The target is a glycosyltransferase family A protein from Enterobacterales, or possibly one domain of it: MINFTIFTPTYNRADTLERCYRSILLQKRIDIEWLIIDDGSTDNTKFLVEKFMAEGKIRIVYIYQNNAGKQVAWNVAIQNANGQYFIGLDSDDALYEDALSVLFPKNK

The starting binder is a 126-residue nanobody: QVQLVESGGGLVQAGDSLRLSCAASGRTSSNFQVAWFRQAPGKEREFVAAILLRILVLYYADSVRGRFTISKDNAKNTVNLRMNSLKSEDTAIYYCAATNDTDLERQEELDYYDYWGQGTQVTVSS

Folding the sequences together gives this model.
Amino acid sequence: MINFTIFTPTYNRADTLERCYRSILLQKRIDIEWLIIDDGSTDNTKFLVEKFMAEGKIRIVYIYQNNAGKQVAWNVAIQNANGQYFIGLDSDDALYEDALSVLFPKNK
Amino acid sequence: QVQLVESGGGLVQAGDSLRLSCAASGRTSSNFQVAWFRQAPGKEREFVAAILLRILVLYYADSVRGRFTISKDNAKNTVNLRMNSLKSEDTAIYYCAATNDTDLERQEELDYYDYWGQGTQVTVSS
């Protein structure tokens, strides 16, 4: 079962995307799907995403669209997400270690 | 102390879209969770969607997933529910609810929420 869909709208942010990816990998004991909506990048974004997918460490879904803006990308993400919970993470941001697991308190 | 006021309800036809807003006044925190519930005639109040405002974690009931979108409008400081592809089964009084707690496993529980609005009627006709 996938706990979170993390969706990342991105546009020409290949320079920060690996840091974003690494922060997702640090989330322990959480099943994650990373849904990347590429809003028309012309840099190395696609190449980097293909490298991350080849590593096979998390489930990645990559969707390319002609530049239509962040709201359109967000709507596409919601309709393609398989996670129980949804969270947006910009391509130039990163999650803190344990950012997601602390939202599920032990021993309710 | 937090007060919640819903707006945007009305009468629409099946297939239409409608946007509800929940305005909060008083002291809100970064850990604030806001949820929408609804109560159809003759039924119990049921969960629709929730948003944790600190990191914008979203959660939807299965019956509305893909049709409804919960979001925060930072300019107006409201939590909105955009309802697309409305069906007669969506007819209900819609309530906004909130809590300062961050437990994602309790989002569907009525007694989890400390603050409630008065509700706004949504009616979907054929």

Numbering is sequential along each chain and follows no antibody scheme. Every structure here is modelled, and every verdict on binding is a prediction drawn from those models.

The site is largely hydrophobic. The binder's CDR2 lies along the target strand Y85 to I87, also touching target F4, W74, Q84 and L103, while CDR3 reaches target Y85 and the stretch from L103 to P105. The starting binder is the first parent sequence, and any candidate predicted to improve on its parent takes its place.

## Candidate 1: V57I

Making V57I would probably compromise binding. Binder V57, in CDR2, rests against target F4 and Y85. Isoleucine adds only one carbon, yet the variant cannot be placed reliably on the target, so no contacts explain the loss. The parent sequence stays.

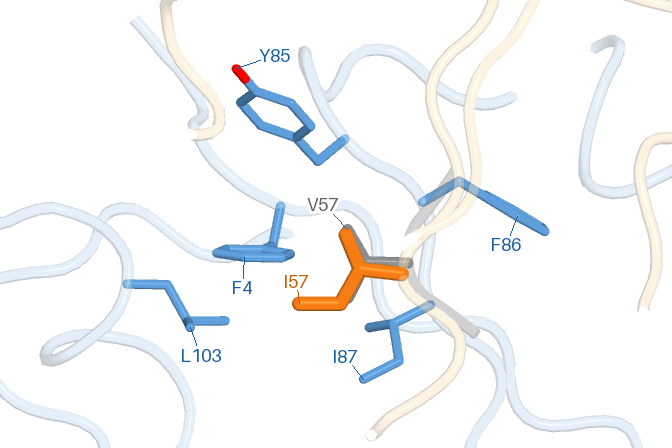
V57I is shown with the old side chain gray, the new one orange, and target F4, Y85, F86, I87 and L103 blue. These views use one predicted model apiece and draw its polar contacts as dashes; a bond that most other predictions lack is treated as absent in the text.

## Candidate 2: I55M/V57I

With I55M/V57I installed, the nanobody is predicted to be a superior binder. In CDR2, M55 keeps the contact with target I87, and I57 now reaches target I87 as well as F4 and Y85. Framework packing against target W74 and F86 disappears, and binder R106 approaches the like-charged target K106.

Only I55M separates this candidate from the first, so methionine makes the difference when I57 is present. Its flexibility may let both side chains settle around target I87. Both replacements are carried forward.

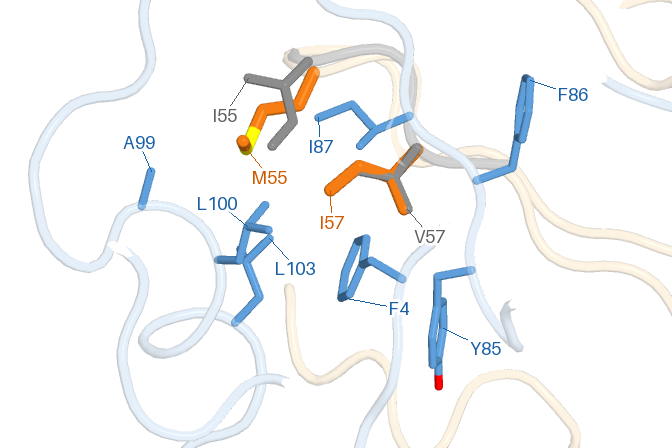
I55M/V57I is shown among target F4, Y85, F86, I87, A99, L100 and L103.

## Candidate 3: I57L/Y59M

Versus the parent sequence, I57L/Y59M is probably a much weaker binder. Binder I57 lay against target F4, Y85 and I87, and its CDR2 neighbour Y59 against target Q84 and Y85. The variant has no dependable binding arrangement. The shifted branch, the missing ring or both could be responsible, and neither replacement is kept.

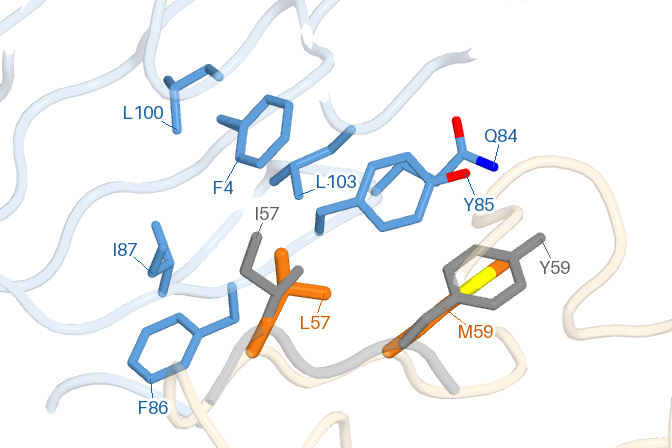
I57L/Y59M appears with target residues including F4, Q84, Y85 and I87.

## Candidate 4: N100D

As for N100D, the nanobody is expected to bind about as well as before. This CDR3 position makes no lasting target contact as either residue, which may be why the added negative charge matters little. The parent sequence retains N100.

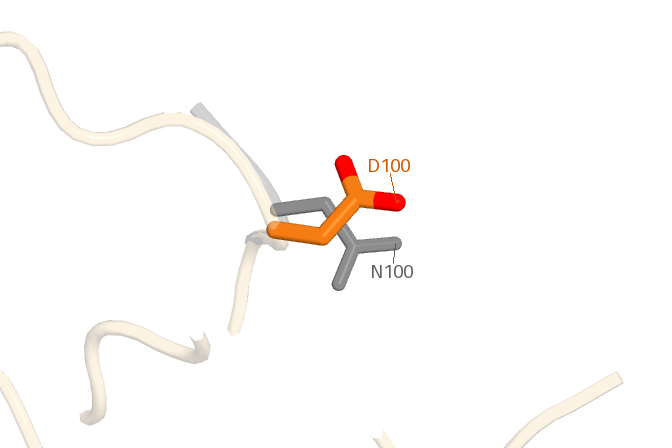
N100D is shown with no target residue near enough to draw.

## Candidate 5: V34I/I57V

With V34I/I57V, the modelled binder holds the target about as firmly. Binder position 34, in CDR1, has no persistent contact either way. Valine at 57 touches the same target residues as isoleucine, while binder M55 gains target A99 and binder R106 leaves target K106. With M55 present, either beta-branched residue apparently serves at 57. The parent sequence is unchanged.

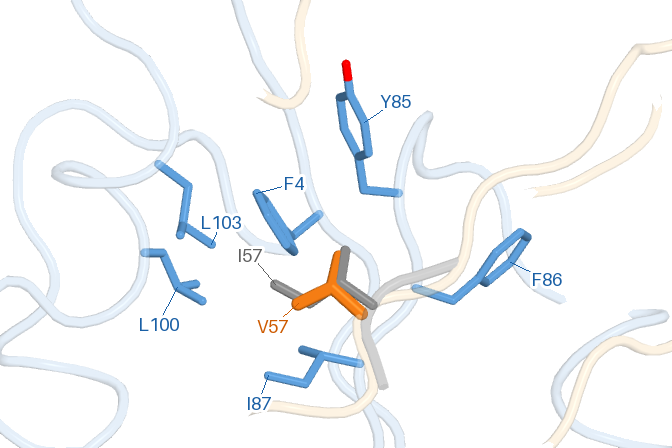
I57V is shown beside target residues including F4, Y85 and I87.

## Candidate 6: L52Y

Relative to the parent sequence, L52Y makes a better predicted binder. This CDR2 residue leans on target L103 before and after, and the ring may offer that leucine a broader nonpolar face. Binder R106 also moves away from target K106, although the same separation accompanied no net gain in candidate 5. Y52 is carried forward.

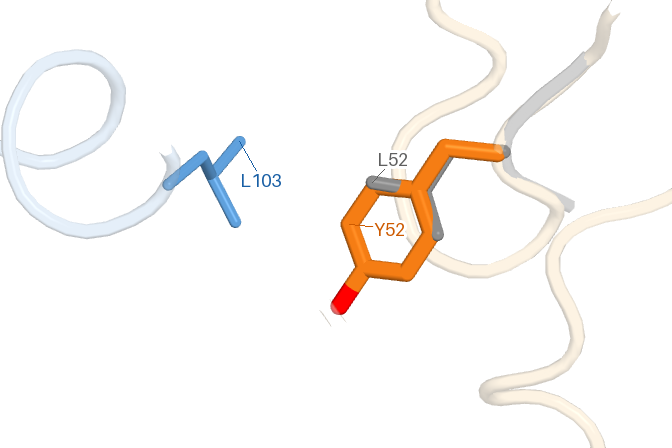
L52Y is shown next to target L103.

## Candidate 7: I57M

Making I57M would probably compromise binding severely. Isoleucine sat against target F4, Y85 and I87, whereas the methionine variant yields no trustworthy complex. Both are hydrophobic, so shape is the likely issue: this spot seems to prefer a compact, beta-branched side chain. I57 stays.

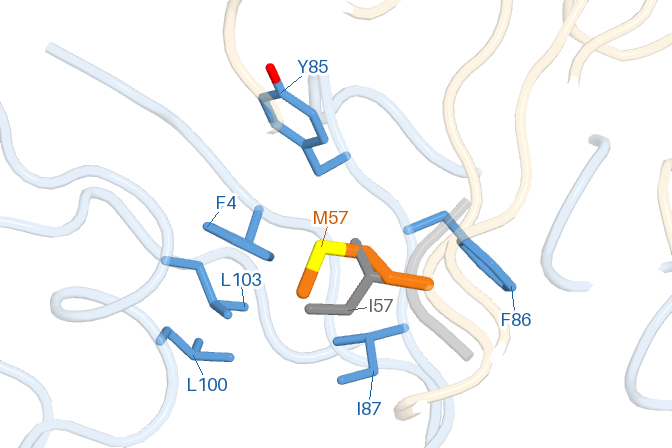
I57M appears with target residues including F4, Y85 and I87.

## Candidate 8: L104T

With L104T installed, the nanobody is predicted to be a far inferior binder. Binder L104, in CDR3, nestles among target Y85, L103 and F104, and its backbone hydrogen-bonds to target Y85 and the backbone of target L103. The variant cannot be positioned with confidence. Threonine is plausibly too short and polar for this patch, and L104 stays.

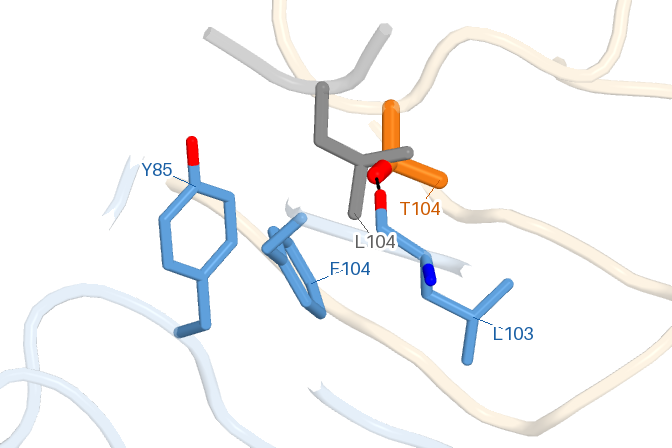
L104T is shown with target Y85, L103 and F104.

## Candidate 9: L56K/Y59G

Versus the parent sequence, L56K/Y59G is probably much the weaker binder. Binder position 56, in CDR2, only grazes target F86 and I87 as either residue. Glycine at 59 loses target Y85 and hardly reaches Q84. Removing the ring looks the likelier cause, though the pair cannot be separated. Both are dropped.

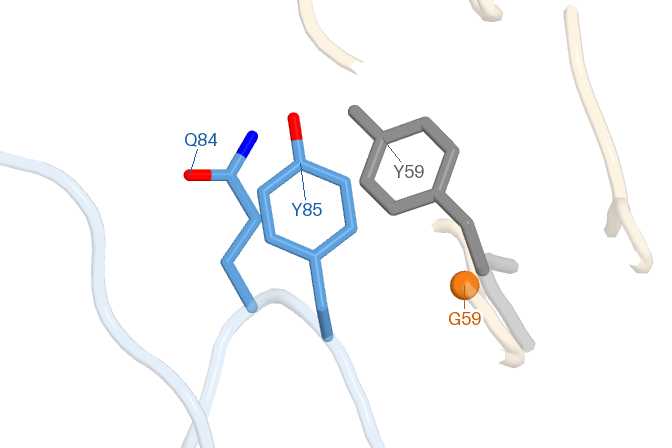
Y59G is shown beside target Q84 and Y85.

## Candidate 10: L56Q/L104K

As for L56Q/L104K, the nanobody is expected to bind far worse. Binder Q56 stays peripheral, brushing target W74, F86 and I87. Binder K104 keeps only target F104, losing the packing and hydrogen bonds with target Y85 and L103, and binder E105 loses target I2. A charge probably suits this hydrophobic patch poorly, though Q56 may contribute. Neither is kept.

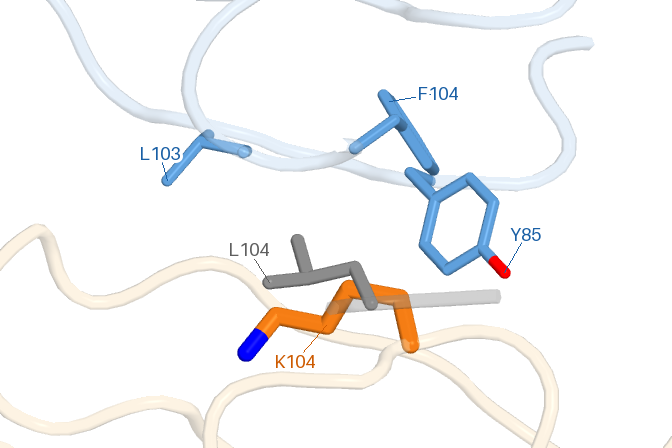
L104K appears with target Y85, L103 and F104.

## Candidate 11: L104W

With L104W, the modelled binder holds the target much less firmly. Tryptophan still touches target Y85 and F104 but loses target L103 and both hydrogen bonds.

The disturbance spreads. Binder M55 trades target I87 for L103, binder I57 loses target F4, and binder D103 loses target P105. Binder L56 gains packing with target W74 and a backbone hydrogen bond with target G88, evidently too little compensation. The bulky ring seems to push the interface out of place, and L104 remains.

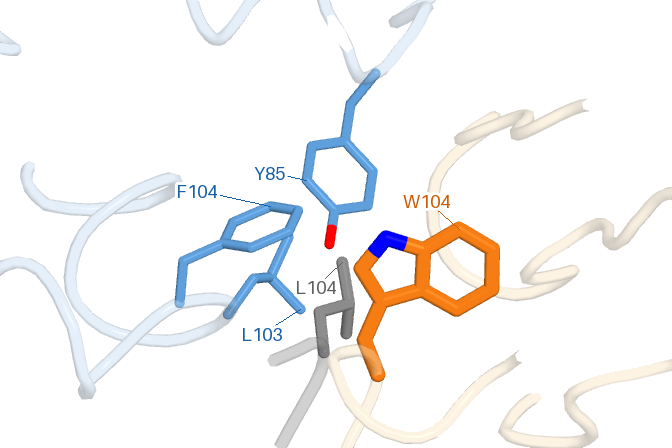
L104W is shown alongside target Y85, L103 and F104.

## Candidate 12: T28I/E105N

Relative to the parent sequence, T28I/E105N makes a better predicted binder. In CDR3, E105 lay against target I2 and F104. Asparagine gives up I2, keeps F104 and hydrogen-bonds to the backbone of target P105. An amide can donate a hydrogen bond where a carboxylate cannot, a plausible source of the gain. Binder position 28, in CDR1, has no stable contact either way, but an indirect effect is possible. Both are carried forward.

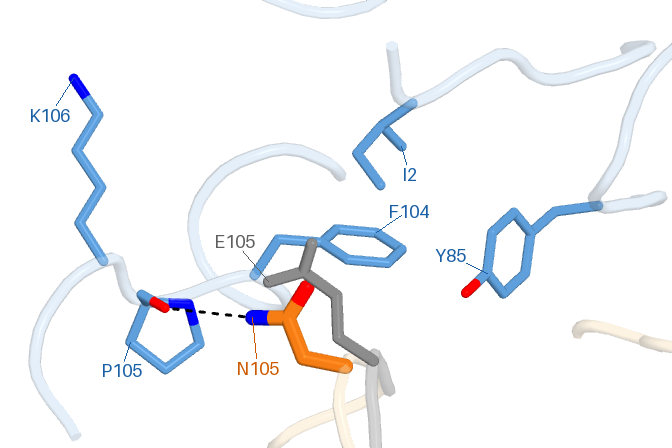
E105N is shown with target I2, Y85, F104, P105 and K106.

## Candidate 13: L58G/L104M

Making L58G/L104M would probably weaken binding greatly. Binder L58, in CDR2, meets target F86 through both side-chain packing and a hydrogen bond between backbones, while binder L104 sits among target Y85, L103 and F104. No reliable complex emerges for the variant. Glycine may loosen the backbone pairing, or methionine may fit poorly. Both are discarded.

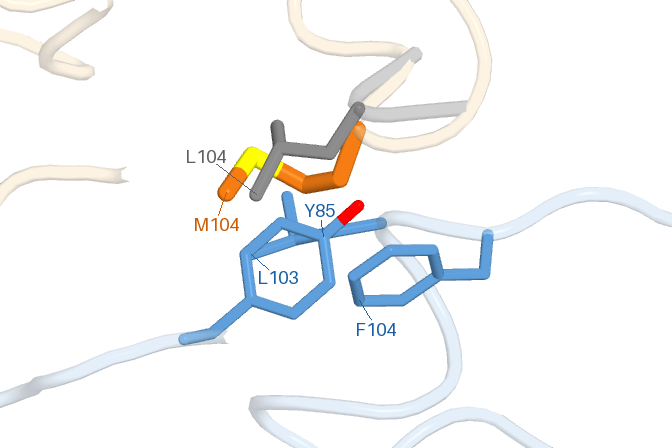
L104M is laid onto the earlier design's pose, with target Y85, L103 and F104.

## Candidate 14: Y59R/D103S

With Y59R/D103S installed, the nanobody is predicted to be a markedly inferior binder. Binder R59 still touches target Y85 and adds a hydrogen bond to it, but loses target Q84. In CDR3, S103 preserves aspartate's contact with target P105, yet binder N105 loses its hydrogen bond there. A new hydrogen bond need not repay what is lost around it. Either replacement could be at fault, and neither is kept.

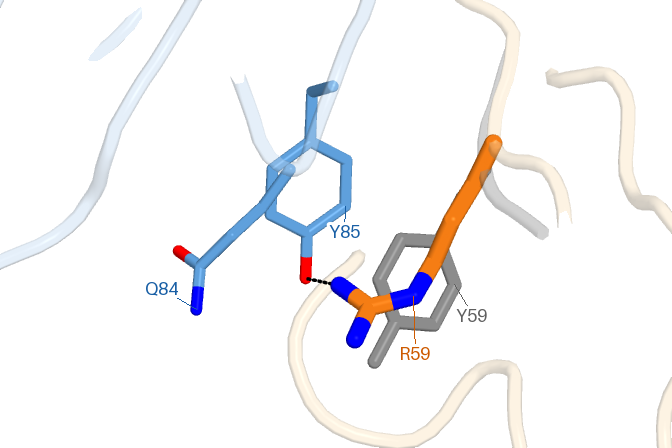
Y59R is shown beside target Q84 and Y85.

## Candidate 15: Y52K/Y59L

Versus the parent sequence, Y52K/Y59L is probably a far weaker binder. Binder K52 still meets target L103, and binder L59 still meets target Q84 and Y85, so the contacts alone do not explain the drop. Flat rings may cover these partners better than aliphatic chains. Both tyrosines stay.

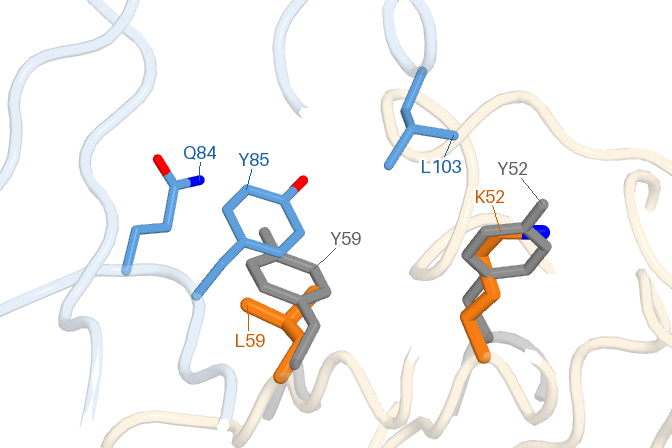
Y52K/Y59L appears with target Q84, Y85 and L103.

## Candidate 16: N105V

As for N105V, the nanobody is expected to bind much worse. Valine maintains contact with target F104, but its side chain cannot hydrogen-bond to the backbone of target P105. This single replacement supports the inference that the bond matters, and N105 stays.

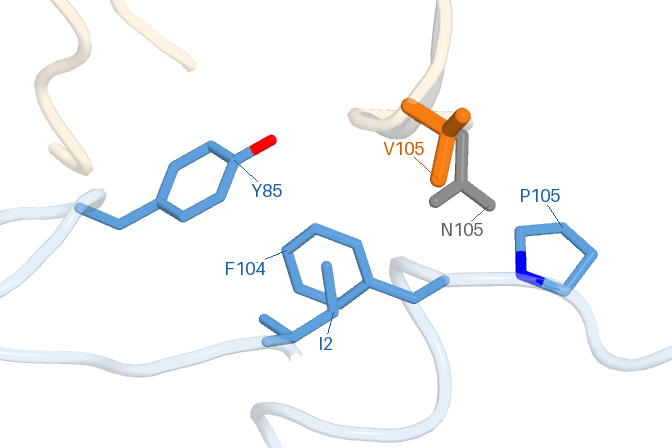
N105V is shown with target I2, Y85, F104 and P105.

## The resulting design

The best design is candidate 12, which carries T28I/L52Y/I55M/V57I/E105N and is predicted to bind far better than the start: QVQLVESGGGLVQAGDSLRLSCAASGRISSNFQVAWFRQAPGKEREFVAAIYLRMLILYYADSVRGRFTISKDNAKNTVNLRMNSLKSEDTAIYYCAATNDTDLNRQEELDYYDYWGQGTQVTVSS

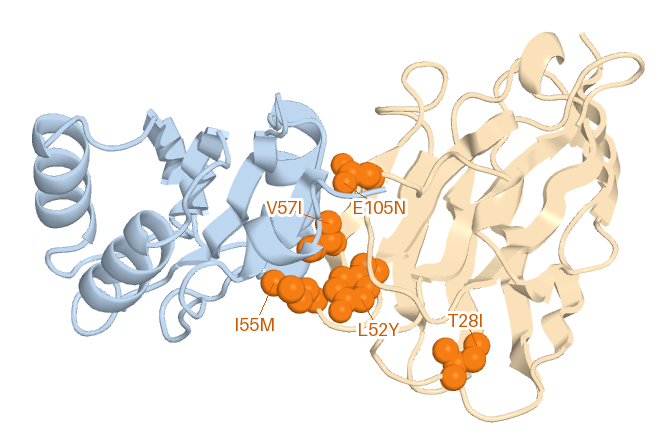
The final complex shows the target in pale blue and the binder in pale orange, with side chains that differ from the start as orange spheres.

The predictions favor a binder whose CDR2 covers the target's hydrophobic strand and its surroundings with closely fitted side chains. That means tyrosine at 52 against target L103, flexible methionine at 55 against target I87, and isoleucine or valine at 57 against target F4, Y85 and I87. They also favor keeping binder L58 paired with target F86 and binder Y59 over target Q84 and Y85, although these two were only changed alongside other positions.

In CDR3, the predictions favor leucine at 104 among target Y85, L103 and F104, and asparagine at 105 to hydrogen-bond with the target backbone. They argue against methionine at 57, threonine or tryptophan at 104, and valine at 105. Paired replacements also caution against a charge at 104, glycine at 58 or 59, and giving up the aromatic rings at 52 and 59.